Designing a nanobody against the phosphocarrier protein HPr

The nanobody covers a patch of HPr formed by two helical stretches and their adjoining loops. Alanine, leucine and phenylalanine side chains provide nonpolar surface, while lysines and acidic residues add charges of both signs.

The target sequence is: MNKHKASVLMRHEVGLHARPSVKLTKLAKAFESKIDLGLSPDGPWVDAKSIVKVMATKAPKDSTIYFRAEGKDAKAALDALVMLVDGDFQDGP

The starting nanobody sequence is: QVQLQESGGGLVQPGGSLRLSCAASGFTSPTLAMSWVRQAPGEGREWVSTIIPDFGSPYYADSVKGRFTIARDNVKNTLYLLMDSLKSDDTAVYYCARKDIGNPDVTYWGQGTQVTVSS

All structures and effects on binding described here are computed by a structure prediction model, so they are plausible estimates rather than measurements. Residues are numbered sequentially along each chain, without an antibody numbering scheme. Each step mutates the template, meaning the best design so far, and is compared with it. CDR1, CDR2 and CDR3 are the nanobody's variable loops.

1. The mutation A33V enlarges a CDR1 alanine that rests against target A30. The predicted affinity of the variant, set against the template, comes out behind. The model cannot place this variant with confidence, so its contacts are unknown. A reasonable inference is that the branched valine needs more room than is available beside target A30. The template keeps alanine.

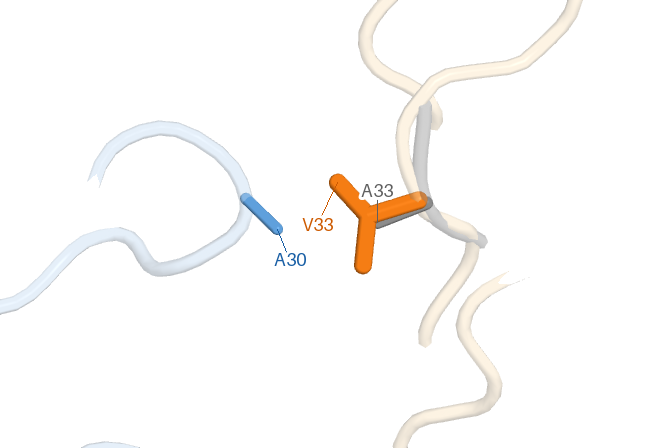
A33V is overlaid on the template's pose beside target A30, with the old side chain gray, the new one orange and the target blue. Dashes in these pictures mark polar contacts in a single prediction; the text counts only contacts that most of the models share.

2. In CDR2, I52V shortens a side chain that touches target A30 and F31. Assuming the binder acquires it, the complex is expected to be more stable. Valine keeps the contact with target A30 and meets L27 in place of F31. Removing one carbon may let the side chain settle more comfortably on this nonpolar surface. The variant becomes the template.

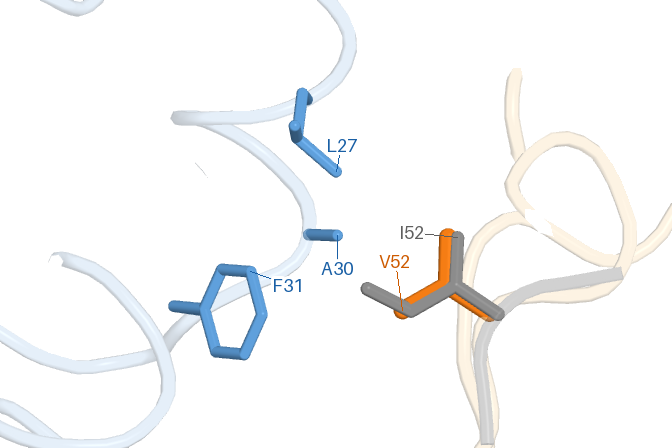
I52V is shown with target L27, A30 and F31.

3. I101P replaces a CDR3 isoleucine that only grazes target K26. In terms of predicted binding, the variant is severely impaired, and no reliable pose emerges. Losing so marginal a contact hardly explains the result. Proline restricts the backbone and removes its amide hydrogen, so it may distort the loop. Isoleucine stays.

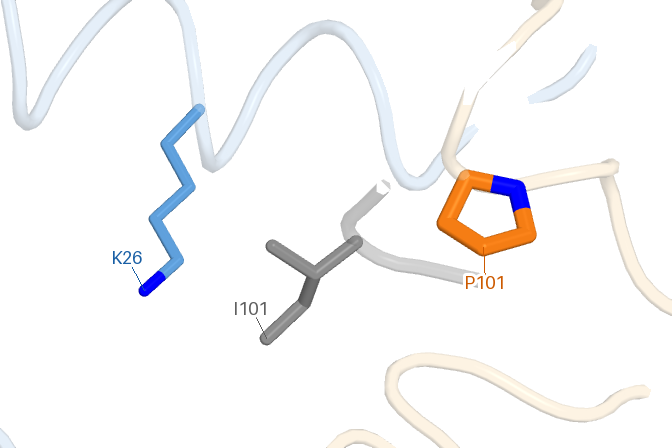
I101P is overlaid on the template's pose near target K26.

4. The binder receives T50I, at a CDR2 position lying against target F31. The computed outcome for binding is a decline. Isoleucine still touches target F31, but binder W47 loses target A76, binder Y59 loses target F31, and binder P104 loses target K29. The larger side chain probably keeps its own contact at the expense of the fit elsewhere. The template is unchanged.

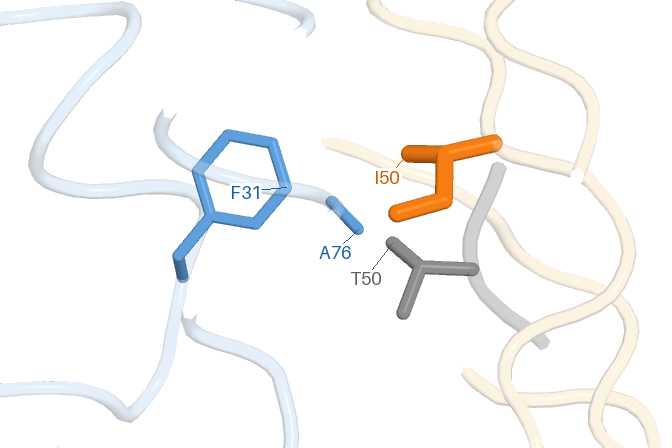
T50I is shown with target F31 and A76.

5. T107F replaces a CDR3 threonine that both touches and hydrogen bonds to target E32. Compared with the template, the variant falls behind in modelled affinity. Its placement is uncertain, but phenylalanine has no hydroxyl to offer a carboxylate, which is a likely cost. Threonine is retained.

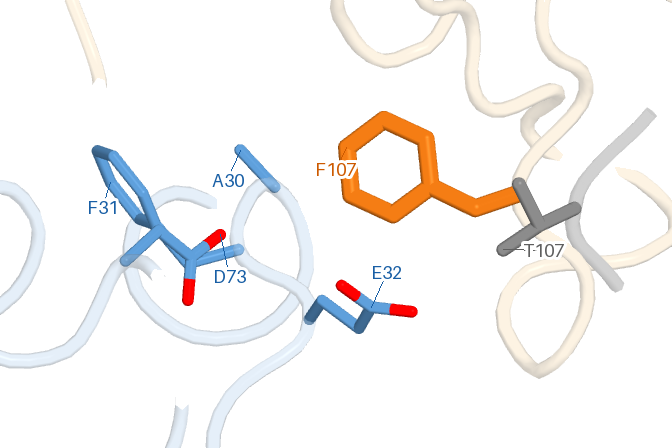
T107F is shown with target A30, F31, E32 and D73.

6. T31V alters a CDR1 residue that makes no consistent contact with the target. With this mutation, the complex is predicted to be more stable. Valine makes no consistent contact either, so the interface does not explain the gain. Exchanging a hydroxyl for a methyl might influence the loop's conformation. The template now carries T31V/I52V.

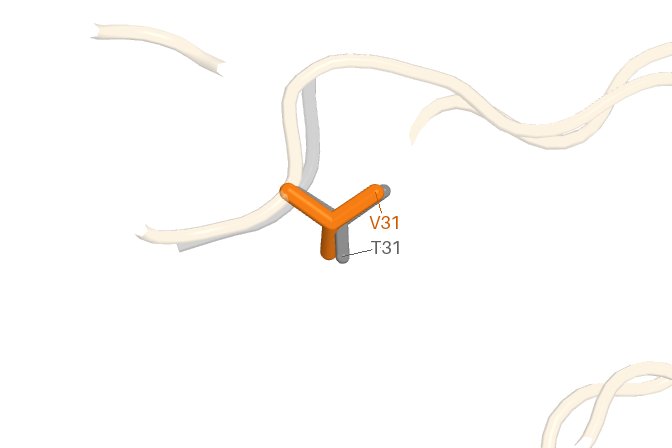
T31V is shown with no target residue near enough to draw.

7. F55L/Y59V replaces two aromatic residues in CDR2. Binder F55 lies against target K23, K26, L27 and L84, and binder Y59 against target F31 and A80. Predicted binding is greatly impaired. The pose shifts, leaving the leucine on target K23 and L27 and the valine on L27. Binder W47 gains target D79 and A80, and binder D54 gains packing against target K26, but binder L32 loses target K26, K29 and A30. The rings plausibly hold the nanobody in position, although their separate roles are unresolved. Neither mutation is kept.

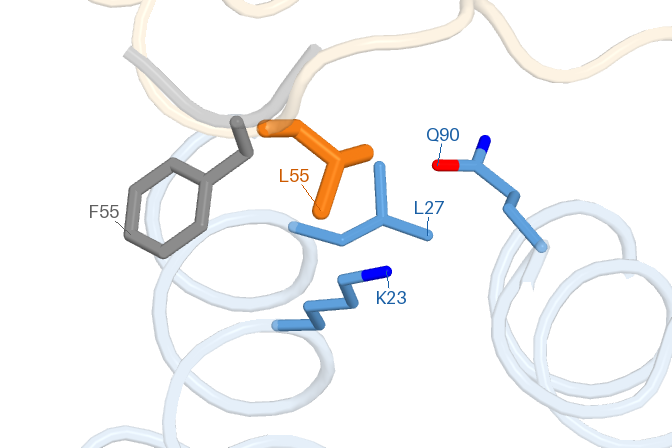
F55L is shown with target K23, L27 and Q90, with the old binder overlaid on the new pose.

8. The next change is L32F/D54Y. Binder L32 sits against target K26, K29 and A30, while binder D54 forms a salt bridge with target K26. The predicted outcome is a steep decline in binding, with no dependable pose. Phenylalanine may crowd the helix, and tyrosine lacks the charge needed for the salt bridge. Either or both could be responsible, and the template stands.

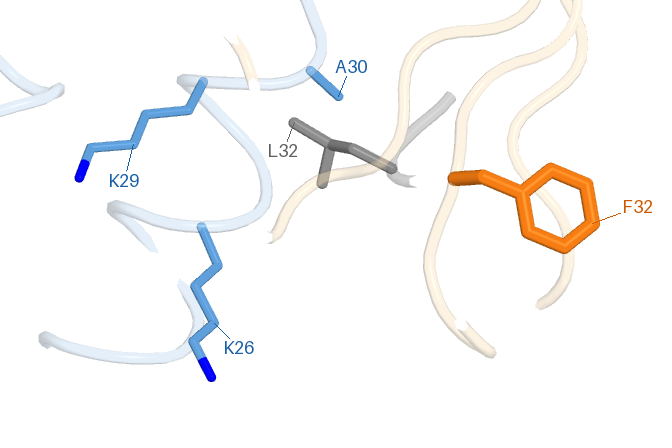
L32F is shown with target K26, K29 and A30.

9. A33V/V52T changes two binder residues that touch target A30, with V52 also reaching target L27. The predicted affinity, set against the template, comes out far behind, and the binding geometry is unresolved. A33V was already unfavorable alone in step 1. Threonine may add a penalty by bringing a hydroxyl to nonpolar surface, but this step does not isolate it. Both mutations are dropped.

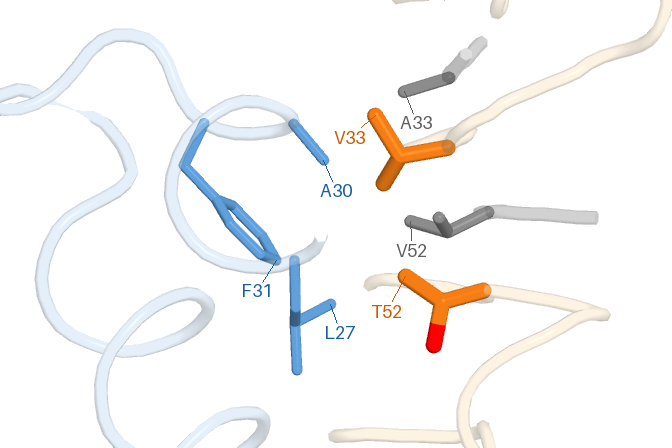
A33V/V52T is shown with target L27, A30 and F31.

10. In A33S/P58T, the binder's alanine rests on target A30, while its CDR2 proline has no lasting target contact. Assuming the binder acquires both mutations, the complex is expected to be much more stable. Serine still touches target A30 and adds a hydrogen bond to its backbone. Binder T58 makes no lasting contact, and binder D54 gains packing against target K26. A small hydrogen bond donor seems to suit a site where valine fares poorly, though replacing proline could also help by relaxing CDR2. Both mutations enter the template.

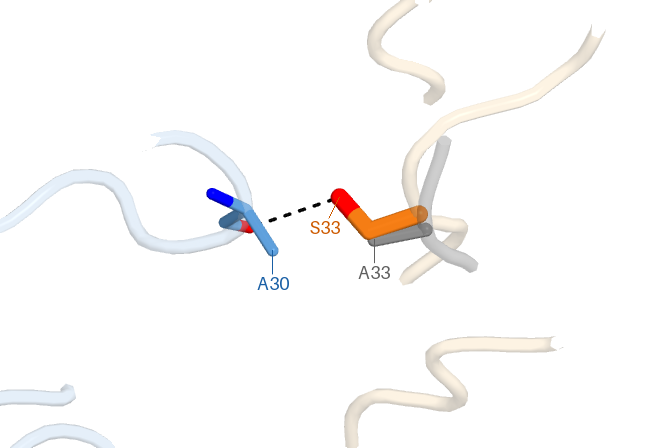
A33S is shown with target A30.

11. D54W/K99D alters two salt bridge partners: binder D54 pairs with target K26, and binder K99, in CDR3, with target E32. Binding-wise, the variant is predicted to be badly impaired. It cannot be placed reliably. Tryptophan removes one complementary charge and aspartate reverses the other, so both may contribute. The template keeps its charges.

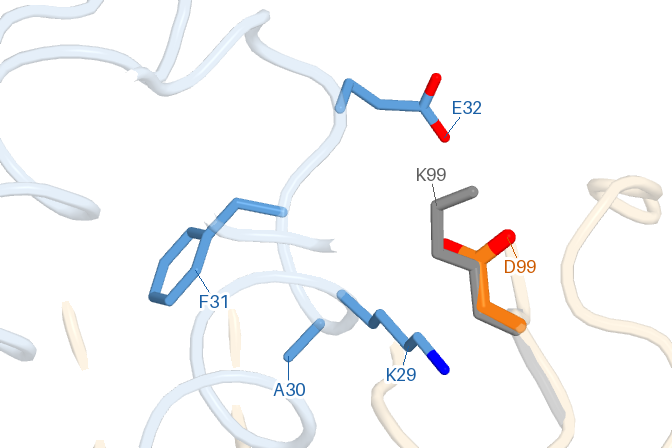
K99D, from D54W/K99D, is overlaid on the template's pose near target K29, A30, F31 and E32.

12. K99D is now made alone, replacing the lysine that lies along target E32 and pairs with its charge. The computed outcome for binding is a large decline, again without a trustworthy pose. This reversal is therefore damaging even with binder D54 intact, probably because it turns attraction to target E32 into repulsion. Lysine stays.

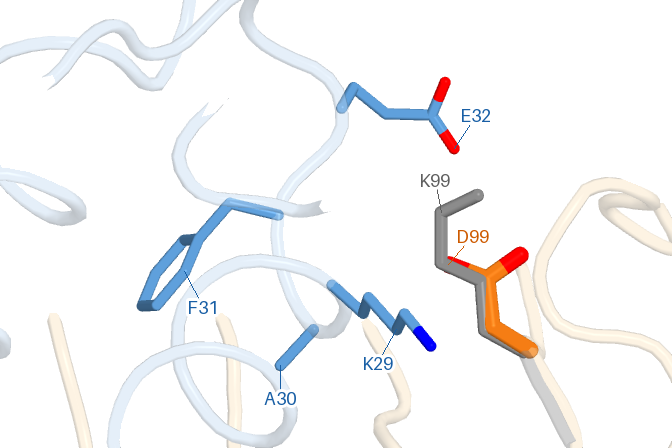
K99D is overlaid on the template's pose near target K29, A30, F31 and E32.

13. L32Y replaces the CDR1 leucine nestled against target K26, K29 and A30. The variant's modelled affinity trails the template's by a wide margin, and its contacts cannot be assigned. Together with step 8, this suggests that a broad, rigid ring fits this part of the helix less well than leucine does. The mutation is discarded.

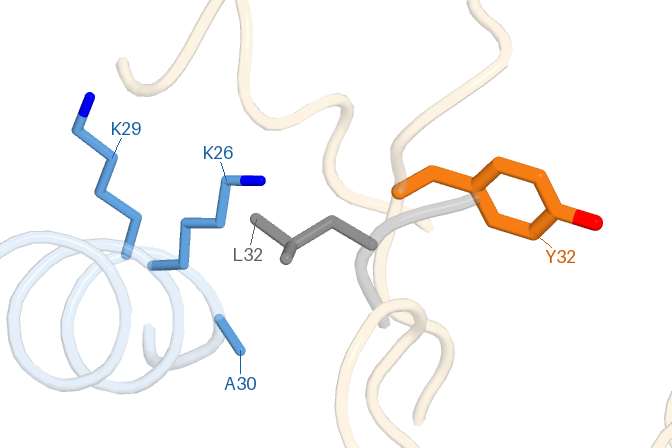
L32Y is shown with target K26, K29 and A30.

14. T107F returns on the current template, where the threonine hydrogen bonds to target E32. With this mutation, the complex is predicted to be far less stable. Phenylalanine touches target E32 without the hydrogen bond. Binder K99 loses its packing and salt bridge with that glutamate, instead hydrogen bonding to the backbone of target K29 and F31 and approaching the like charge of target K49. The ring appears to displace a neighbor from a favorable charge pair. Threonine remains.

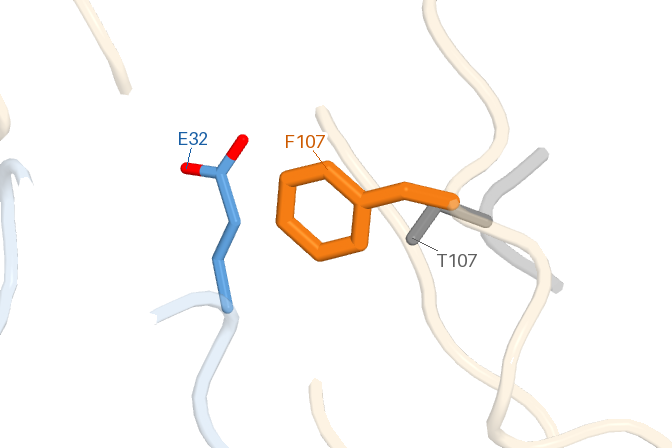
T107F is shown with target E32.

15. Y59M/K99F replaces the binder tyrosine covering target F31, A76 and A80, along with the lysine paired with target E32. Modelled binding is strongly impaired, and no clear pose is found. Phenylalanine cannot form the salt bridge, and flexible methionine may cover the nonpolar patch less well than a ring. Their effects cannot be separated, and neither is carried forward.

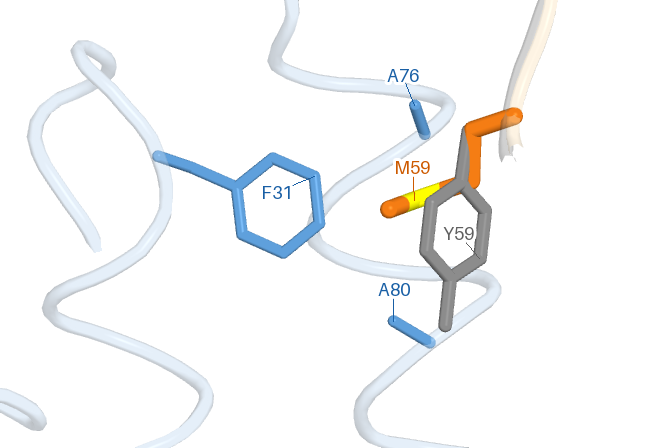
Y59M is overlaid on the template's pose near target F31, A76 and A80.

16. The binder receives S33W/T107R. Its serine touches target A30 and hydrogen bonds to that residue's backbone, while its threonine hydrogen bonds to target E32. The predicted result is a sharp decline in binding, with the pose left uncertain. Arginine could in principle pair with glutamate, but both replacements are much larger than the originals, and either may cause crowding. The template is retained.

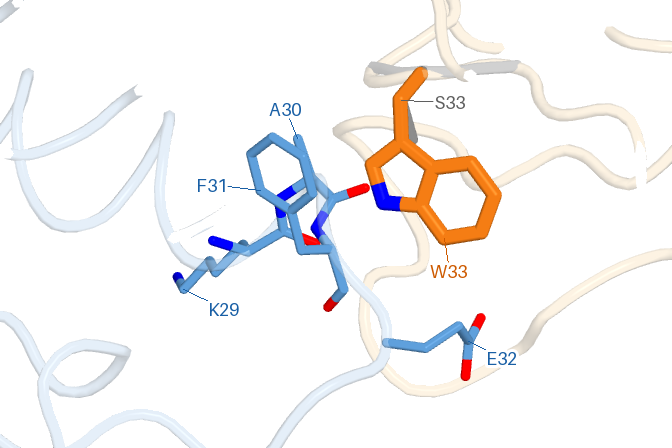
S33W is overlaid on the template's pose near target K29, A30, F31 and E32.

17. D54K reverses the charge of the binder aspartate that touches target K26 and forms a salt bridge with it. The predicted affinity, set against the template, comes out far behind. The new lysine finds a salt bridge with target D91, but binder L32 and F55 both lose contact with target K26. Aspartate may therefore also hold that target lysine where its hydrocarbon chain can meet these neighbors. Aspartate is kept.

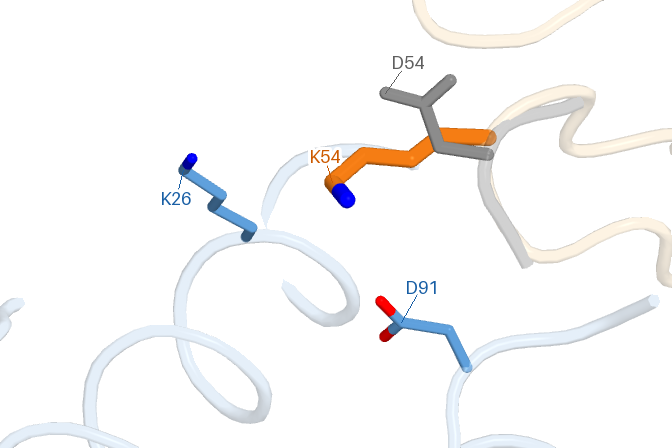
D54K is shown with target K26 and D91.

The best design overall is the template from step 10, which carries T31V/A33S/I52V/P58T. Its interface is modelled with confidence, and it is predicted to bind far better than the start.

Its sequence is: QVQLQESGGGLVQPGGSLRLSCAASGFTSPVLSMSWVRQAPGEGREWVSTIVPDFGSTYYADSVKGRFTIARDNVKNTLYLLMDSLKSDDTAVYYCARKDIGNPDVTYWGQGTQVTVSS

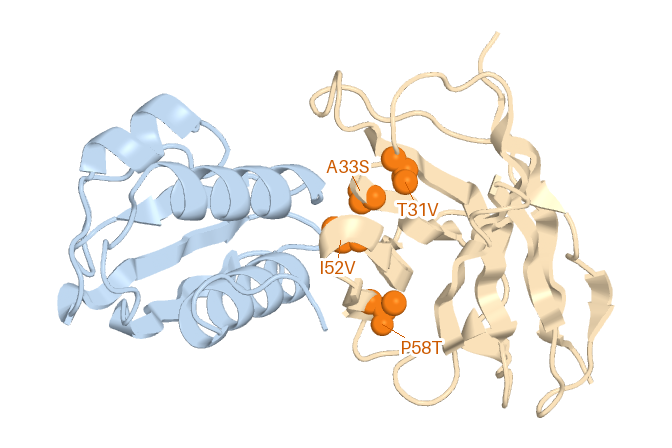
The final complex is shown with the target pale blue, the binder pale orange and the side chains that differ from the start as orange spheres.

For this surface of HPr, the predictions favor closely fitted nonpolar contacts supported by complementary charges. Binder D54 supplies a negative charge for target K26, while binder K99 and T107 supply a positive charge and a small hydroxyl for target E32. The binder's aromatic F55 and Y59, tested only in double mutants, together cover target L27, F31, A76, A80 and L84. Framework W47, never mutated, rests on target K72, D73 and A76.

Near target A30 and F31, the predictions favor modest side chains on the binder: leucine at 32, serine at 33, threonine at 50 and valine at 52. Binder V31 seems to help indirectly, while the contributions of S33 and T58 remain unseparated. The changes to avoid are extra bulk at binder positions 32, 33, 50 and 107, proline at 101, loss of both rings at 55 and 59, and charge reversal at 54 or 99.